# Exploring a nanobody against a HAD family hydrolase

The target, a HAD family hydrolase: MIELISFDIDGTLEMGDPPGIITLDMVRHARQLGYLIGSCSDRPISVQTRLWDEQQIAVDFTVLKHRLEDVRSQFSATVYYHIGDTHADQYYAQQAGFHFIWAEAEDVRRHGPNFLQSLFQA

The starting nanobody, numbered sequentially rather than by an antibody scheme: EVQLVESGGGLVQPGRSLTLSCAASGFTVSTYSMGWYRQAPGKQRELVAAIEGGNTYDADSVKGRFTISRDNAKNSIYLQMNSLRPEDTALYYCAARRPGLDSKTYWGQGTQVTVSS

Predicted structure:
Amino acid sequence: MIELISFDIDGTLEMGDPPGIITLDMVRHARQLGYLIGSCSDRPISVQTRLWDEQQIAVDFTVLKHRLEDVRSQFSATVYYHIGDTHADQYYAQQAGFHFIWAEAEDVRRHGPNFLQSLFQA
Amino acid sequence: EVQLVESGGGLVQPGRSLTLSCAASGFTVSTYSMGWYRQAPGKQRELVAAIEGGNTYDADSVKGRFTISRDNAKNSIYLQMNSLRPEDTALYYCAARRPGLDSKTYWGQGTQVTVSS
Repeated sequence: MIELISFDIDGTLEMGDPPGIITLDMVRHARQLGYLIGSCSDRPISVQTRLWDEQQIAVDFTVLKHRLEDVRSQFSATVYYHIGDTHADQYYAQQAGFHFIWAEAEDVRRHGPNFLQSLFQA
Repeated sequence: EVQLVESGGGLVQPGRSLTLSCAASGFTVSTYSMGWYRQAPGKQRELVAAIEGGNTYDADSVKGRFTISRDNAKNSIYLQMNSLRPEDTALYYCAARRPGLDSKTYWGQGTQVTVSS
């Protein structure tokens, strides 16, 4: 019924350093479509919160990468995605039972949530 | 051009050790996120261990037995595999990720590890 998307920040979101391929408009669109969304990053929680506040995006969660499993226990979703750009992202997604998606156009197009797949044409 | 060449696989008895090597060219291993993956027949490829910056990550299935390491002078990463079990039998792959917008995964050809009596 409800799907959940966890985003890494650096290398994944356009506001990250380095910037990634997931734009803030895509995140706003996910919220409009009813996805549960939030960030999962090595940045401190206060930094993650400030970044979202600066963009005026209300998110459902902010967690450190090693705490991704807390999101799975806190939220009930039919599919849990984690989008990230490093093997650490893969590691924590694997540990937490999330579907991992590389923050790259081909992987998002092939394996991402449906709305994102349509936004990343080859 | 990015290249990753794995070596060190082979046939070993349960309880023995192996060291896998991955020699990298075309980039500097210390600036990438590096990982070892494995794929057993009929199973999905899974992350075994990763090293990025000063941090290492070990999958629960190998925690305490396998250790990833990096040698910047040789531009290589290693996987020390101790206390090998038959369920560790798989094709082992080295993988590299460059951070940023054009990031993608680079894969080696793989090296076979077979653990049997």

All structures and binding effects described here are predicted by computation; none has been measured.

## Round 1: S33→V, Y57→H, T105→R

The binder's S33, in CDR1, rests against target T86 and hydrogen-bonds with target H87. In CDR2, Y57 lies against the target's A88, Y91 and Y92, while T105 in CDR3 grazes target W102 and E104.

Predicted affinity decreases sharply, so the starting design remains the running best. No reliable bound arrangement emerges. Losing the serine hydroxyl or shrinking the tyrosine ring could be responsible, but their effects cannot be separated.

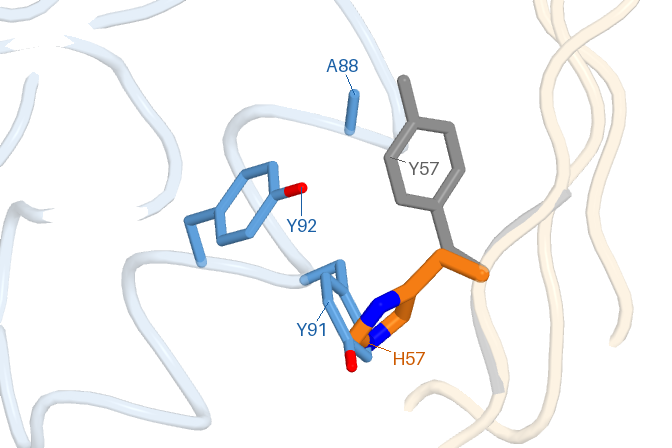
Y57→H is overlaid on the earlier pose near target A88, Y91 and Y92, with the old side chain gray, the new orange and the target blue. In every panel, a dashed line is a polar contact in that particular model; some don't hold up in repeat predictions, and the text doesn't count them.

## Round 2: E52→I, Y57→I, R97→F

In CDR2, E52 hydrogen-bonds to the backbone of target A88, on the helix that binder Y57 covers. In CDR3, R97 bonds to the backbone of target D85, leans on target H87 and W102, and forms a salt bridge with target E104.

This variant is predicted to bind far worse and cannot be placed with confidence. Hydrophobic side chains cannot supply those polar bonds, which may explain the loss.

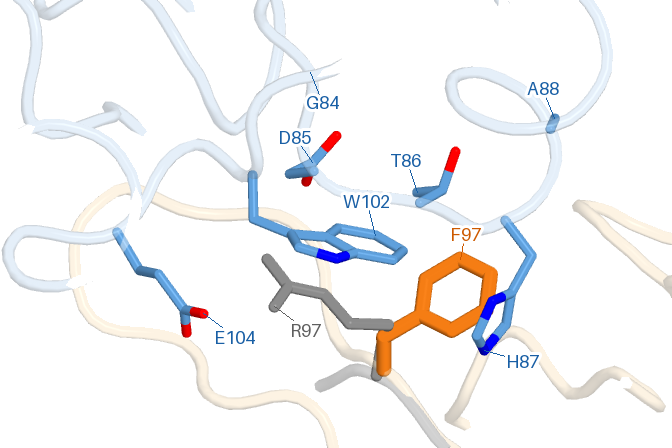
R97→F is overlaid on the earlier pose near target D85, H87, W102 and E104.

## Round 3: D58→Y, K104→R

The binder's D58, in CDR2, hydrogen-bonds through its backbone to target Y91. Its K104, in CDR3, only brushes target E104.

Predicted affinity increases, and both changes join the running best. Each new residue touches the same partner lightly. In the framework, Y37 gains a hydrogen bond to target Q90, L47 loses contact with target Q90 and Q94, and K63 loses its bond to target Y91. These contacts do not explain the gain.

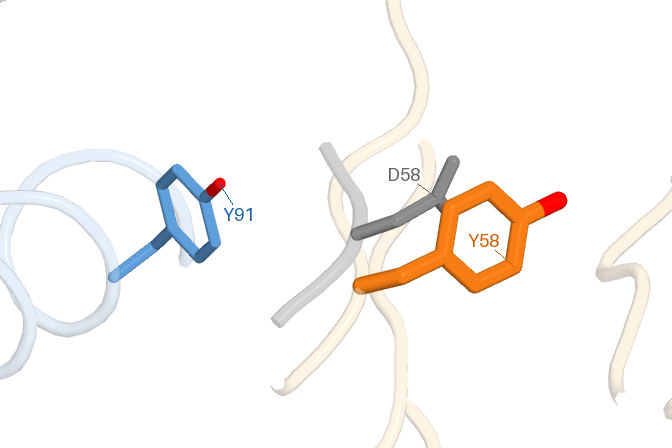
D58→Y is shown beside target Y91.

## Round 4: Y58→F

This change removes the hydroxyl from binder Y58, which skims target Y91.

The design is predicted to bind better, so F58 is carried forward. Its own contact stays light, but binder K63 regains its hydrogen bond to target Y91. The benefit may therefore be indirect, although the starting design had that bond too.

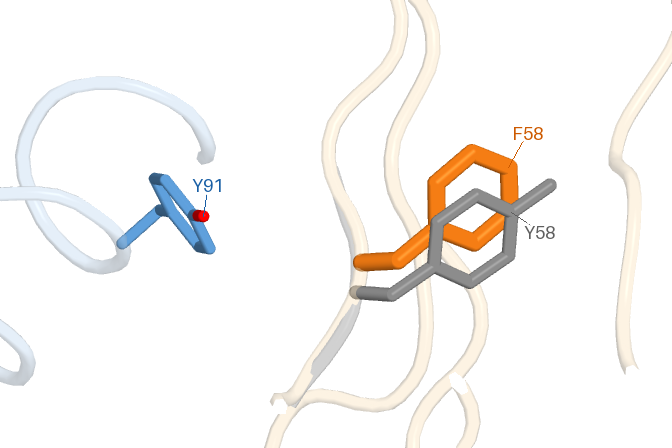
Y58→F is shown beside target Y91.

## Round 5: S33→N, F58→D, L101→F

The binder's S33 engages target T86 and H87, and its F58 skims target Y91. In CDR3, L101 rests on the target loop containing P19, G20 and I21.

Predicted affinity falls steeply, leaving the round 4 design as the running best. No dependable structure shows why, though asparagine may be too large for the serine's place.

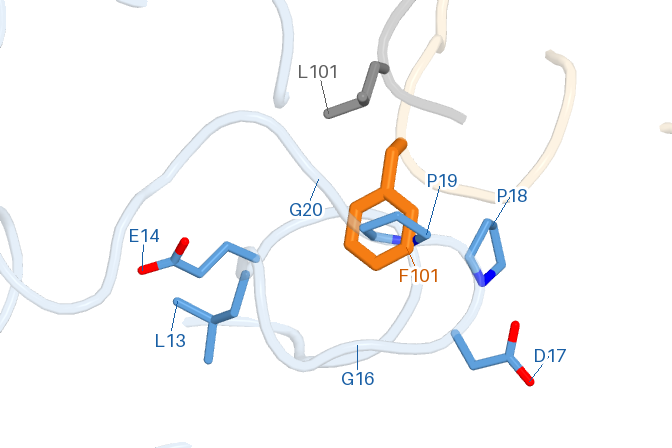
L101→F is overlaid on the earlier pose near target P18, P19 and G20.

## Round 6: L101→F, D102→G

Binder L101 lies on the target's P19–I21 loop, while its neighbor D102 has no lasting contact with the target.

The pair is predicted to bind much worse and is dropped. Binder F101 makes a backbone-to-backbone hydrogen bond with target P19 and rests on target G20 and I21; binder G102 grazes that isoleucine. Binder R97 trades packing against target T86 and H87 for target D85. The contacts offer no clear cause.

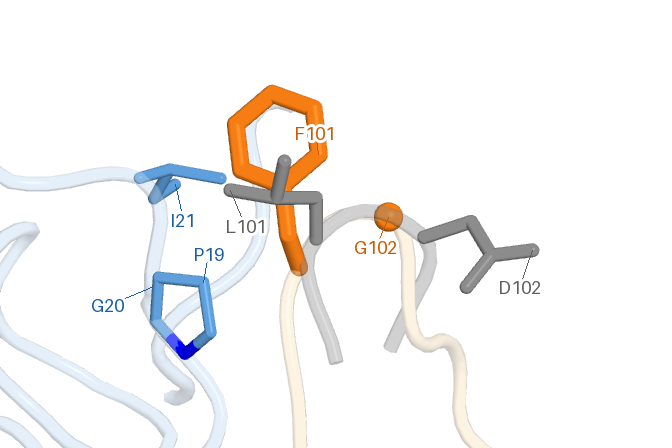
L101→F and D102→G are shown with target P19, G20 and I21.

## Round 7: A96→M, R97→H, S103→N

Within CDR3, A96 brushes target H87, and S103 brushes target D85, A103 and E104. Binder R97 bonds to target D85 and E104 while lying against target T86, H87 and W102.

Predicted affinity decreases greatly, and the running best stands. Binder M96 still grazes target H87, and binder N103 settles on target I21. The new H97 contacts target D85 and W102 without the hydrogen bond or salt bridge. Shorter and mostly uncharged, histidine is probably a poor substitute here.

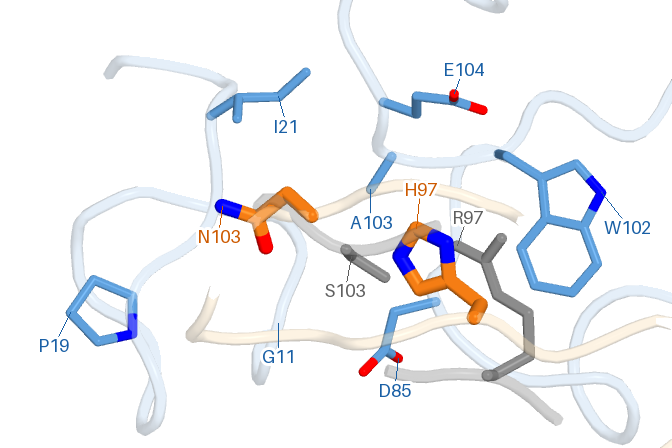
R97→H and S103→N are shown with target I21, D85, W102 and E104.

## Round 8: Y57→T, P99→E, G100→A

Binder Y57 covers target A88, Y91 and Y92. In CDR3, P99 grazes target P18, and G100 grazes target P18 and P19.

Predicted binding is far worse, so nothing is kept. With no trustworthy model of the complex, a lost aromatic surface and altered loop geometry both remain plausible causes.

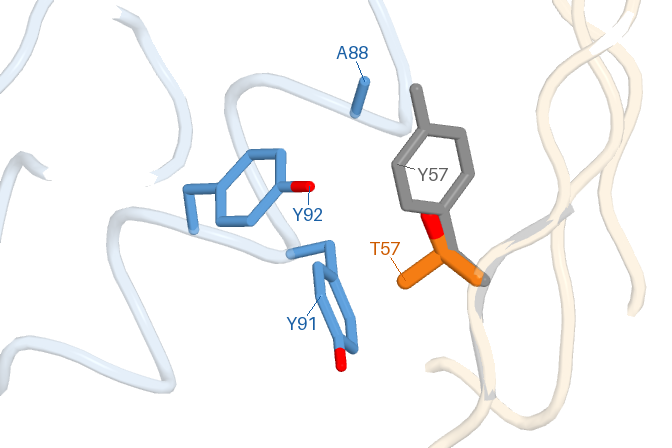
Y57→T is overlaid on the earlier pose near target A88, Y91 and Y92.

## Round 9: G100→M

Only binder G100 changes, at a point of light contact with target P18 and P19.

Predicted affinity drops sharply, and glycine stays. The variant's placement is uncertain. Glycine takes little room and permits unusual backbone angles, and CDR3 may need either property here.

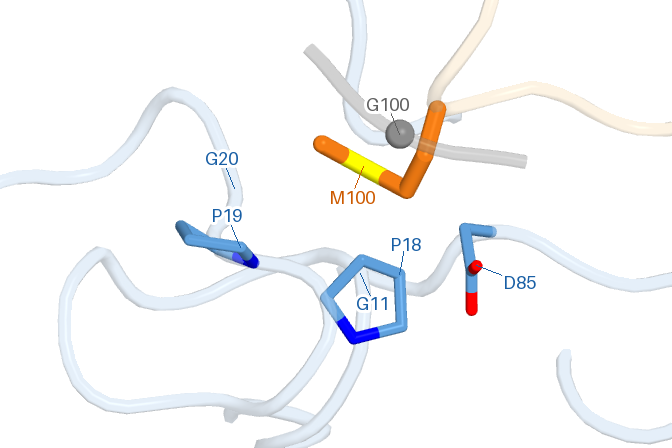
G100→M is shown near target P18, P19 and D85.

## Round 10: D102→G, T105→I

Binder D102 has no persistent partner, and binder T105 just reaches target W102 and E104.

The variant is predicted to bind far worse and is set aside. The new I105 presses on target W102, and G102 brushes target I21, A103 and E104. Elsewhere, binder G35 gains a backbone bond to target H87 and binder L47 recovers target Q90 and Q94, while binder Y37, E52 and R97 lose contacts. This mixed exchange leaves the drop unexplained.

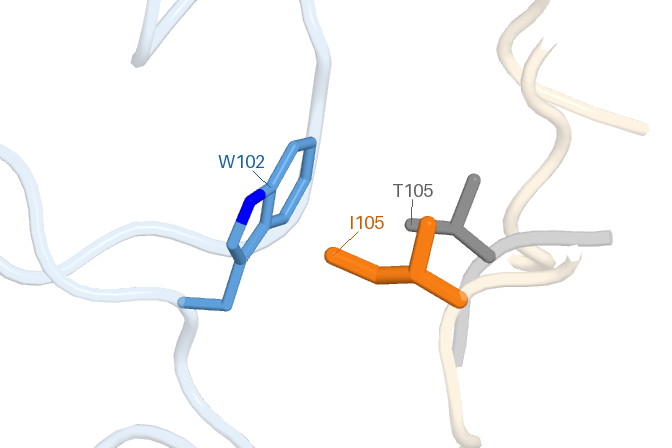
T105→I is shown beside target W102.

## Round 11: S33→M, A50→K, F58→L

The binder's small S33 and A50 (CDR2) both contact target H87, the serine through hydrogen bonds. Binder F58 skims target Y91.

Predicted affinity decreases, and the running best holds. The nanobody sits differently: its M33 touches target T86 without bonding to H87, its K50 bonds to the backbone of target D85, and its L58 has no stable contact. Long side chains near target H87 may force this repositioning.

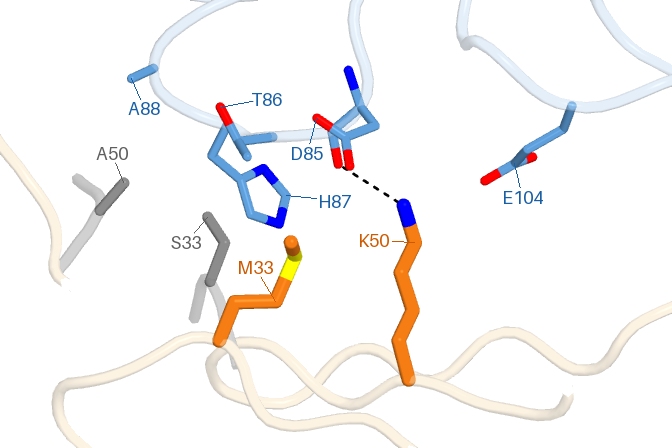
S33→M and A50→K are shown with target D85, T86 and H87.

## Round 12: L101→F, D102→G, T105→I

In the running best, L101 lies on target P19, G20 and I21, D102 lacks a steady partner, and T105 grazes target W102 and E104.

Predicted affinity increases, and all three changes enter the running best. Binder F101 rests on target P18 and P19 and bonds backbone to backbone with the latter. Binder I105 presses on target W102, G102 makes only light contacts, and L47 recovers target Q90 and Q94.

The pairs in rounds 6 and 10 fared badly, so these changes depend on one another. Perhaps a flexible glycine lets both hydrophobic residues settle at once, one on proline rings and the other on tryptophan.

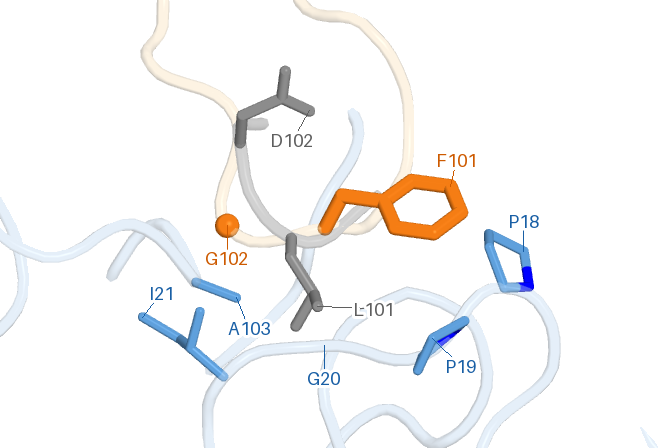
L101→F and D102→G are shown with target P18, P19, I21 and A103.

## Round 13: G35→A, R97→Q, R104→N

The backbone of binder G35, in CDR1, bonds to target H87. Binder R97 now bonds to the backbones of target D85 and A103, and binder R104 rests against target E104.

A large decrease in predicted affinity rules these changes out, and no convincing complex forms. Removing positive charges near the target's acidic residues, or crowding its H87, could contribute.

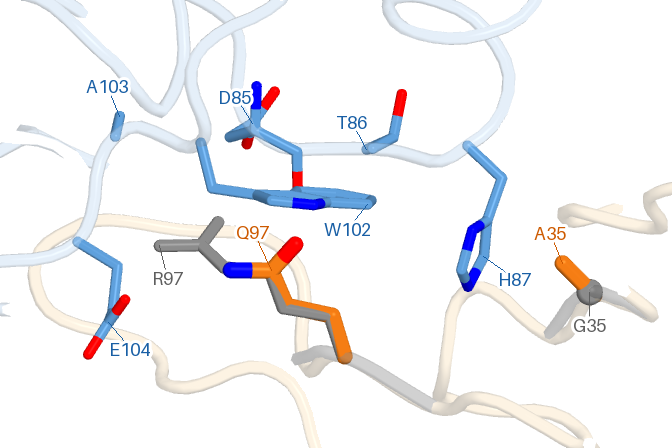
R97→Q and G35→A are overlaid on the earlier pose near target D85, H87 and W102.

## Round 14: E52→L, R97→N, F101→K

Binder E52 bonds to target A88, R97 bonds to target D85 and A103, and F101 covers target P18 and P19.

The design is predicted to bind much worse and is discarded. Its L52 only grazes target T86 and A88, N97 keeps just the packing on target W102, and K101 keeps just the backbone bond to target P19. Binder S33 and A95 also lose bonds to target H87, suggesting that the disturbance spreads.

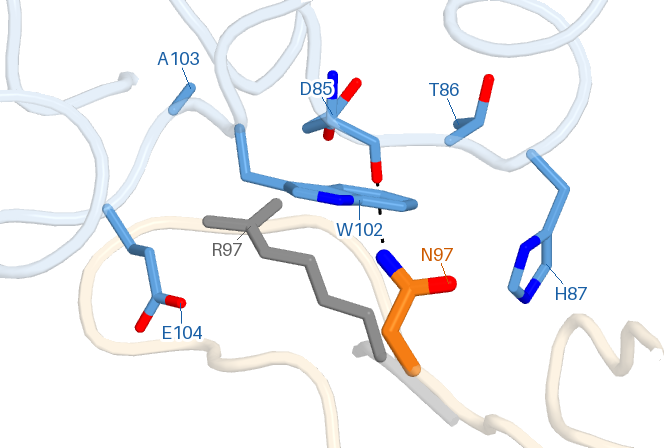
R97→N is shown with target D85, H87, W102 and A103.

## Round 15: S33→M, E52→D, R97→E

Each of these binder residues hydrogen-bonds to the target's backbone: S33 at H87, E52 at A88, and R97 at D85 and A103.

Predicted affinity decreases steeply, leaving the running best unchanged. The binding geometry is unresolved, but a negative charge near target D85 and E104 is one likely liability.

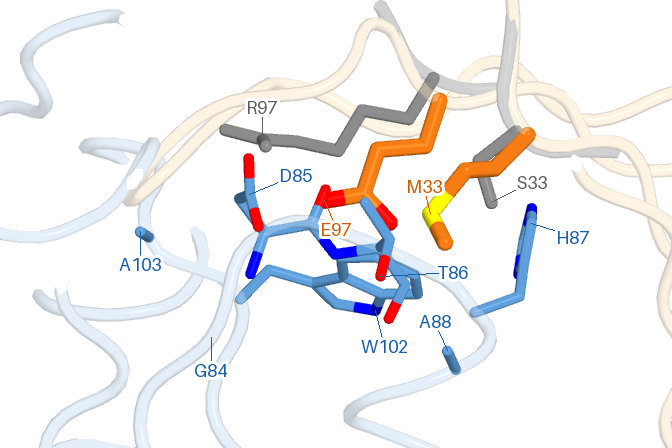
R97→E and S33→M are overlaid on the earlier pose near target D85, T86 and H87.

## Round 16: E52→H, F101→Y

Binder E52 touches and hydrogen-bonds to target A88, while binder F101 lies on target P18 and P19.

Predicted binding is much worse, and neither change is retained. No reliable placement is found. Histidine may fail to reproduce the glutamate's bond, or the added hydroxyl may fit poorly against the target loop.

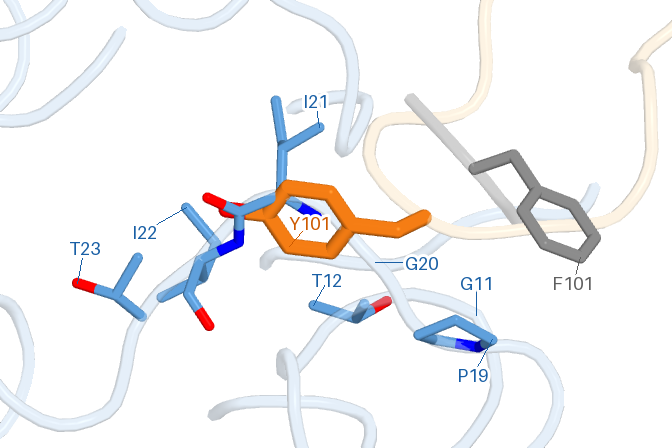
F101→Y is overlaid on the earlier pose near target P19, G20 and I21.

## Round 17: F58→Y, F101→L, G102→D

These changes restore earlier residues. Binder F58 skims target Y91, F101 covers target P18 and P19, and G102 brushes target I21, A103 and E104.

Predicted affinity falls far below that of the running best, which stays. The complex cannot be modelled confidently. The result fits the idea that binder I105 needs F101 and G102, though reversing round 4 may also matter.

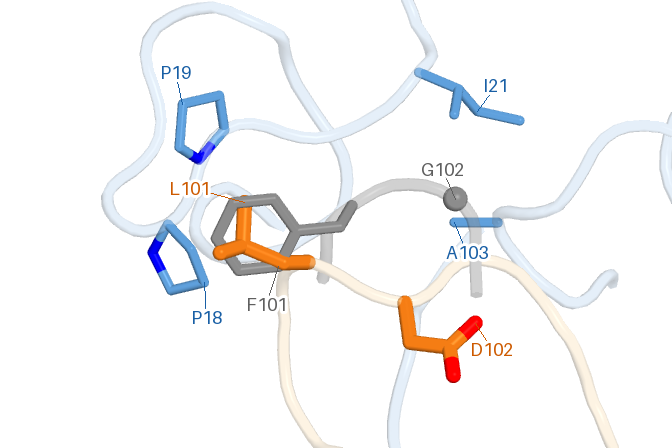
F101→L and G102→D are shown with target P18, P19, I21 and A103.

## Round 18: T31→S

Binder T31, in CDR1, makes no sustained contact with the target.

Predicted affinity is essentially unchanged, and the running best keeps threonine. Serine finds no steady partner either, which probably explains why the missing methyl group matters little.

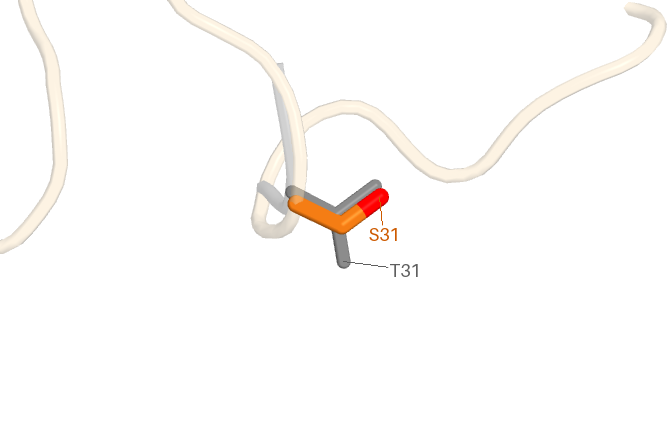
T31→S is shown with no target residue close enough to draw.

## Round 19: Y57→L, F58→Y, I105→A

Binder Y57 lies along target A88, Y91 and Y92, F58 skims target Y91, and I105 presses on target W102.

This variant is predicted to bind far worse and is not kept. Its position on the target is uncertain, but smaller side chains at binder positions 57 and 105 may cover the target's aromatic rings less well.

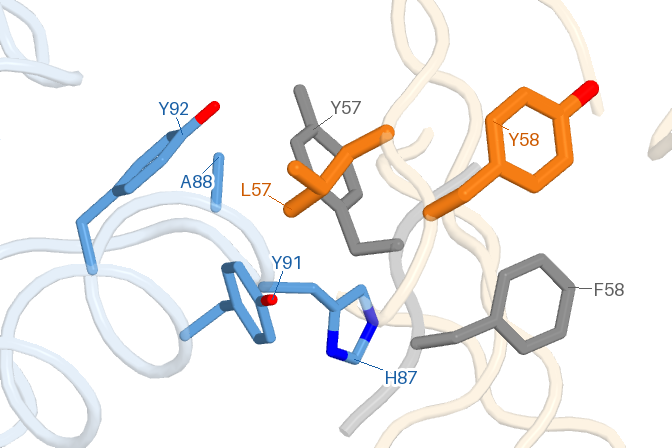
Y57→L and F58→Y are shown with target A88, Y91 and Y92.

## The resulting design

The round 12 design is the best overall. It carries D58→F, L101→F, D102→G, K104→R and T105→I and is predicted to bind far better than the start, with moderate confidence in its modelled interface.

Its sequence: EVQLVESGGGLVQPGRSLTLSCAASGFTVSTYSMGWYRQAPGKQRELVAAIEGGNTYFADSVKGRFTISRDNAKNSIYLQMNSLRPEDTALYYCAARRPGFGSRIYWGQGTQVTVSS

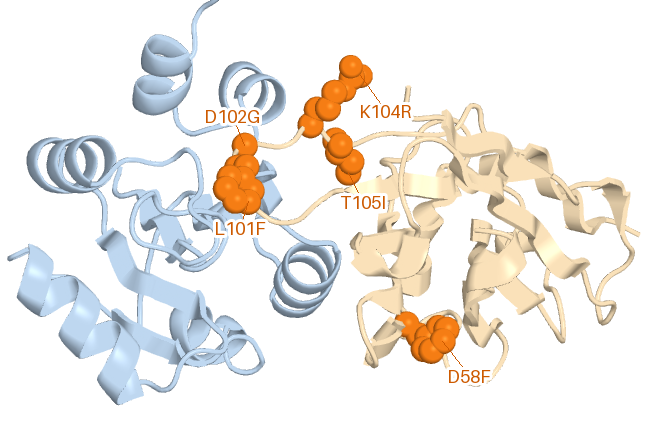
The final complex is shown with the target pale blue, the binder pale orange and the side chains that differ from the start as orange spheres.

## What this target wants from a binder

Around target H87, the predictions favor keeping the binder's small S33, G35, A50 and A95, together with framework Y37. Along the same target helix, they favor E52 for hydrogen bonding to target A88, aromatic Y57 against target Y91 and Y92, and hydrophobic L47 against target Q90 and Y91. At binder position 58, phenylalanine is preferred to tyrosine.

In CDR3, they favor a long, positive hydrogen-bond donor, R97, beside target D85 and W102, and they accommodate R104 against target E104. Hydrophobic F101 on target P18 and P19, flexible G102, and hydrophobic I105 on target W102 are favored as a set.

The predictions argue against adopting only part of that set, replacing binder G100 with bulky methionine, or crowding target H87. Every variant replacing binder S33, E52, Y57 or R97 is also predicted to bind worse. Those replacements always come with other changes, however, so the individual importance of each residue remains an inference.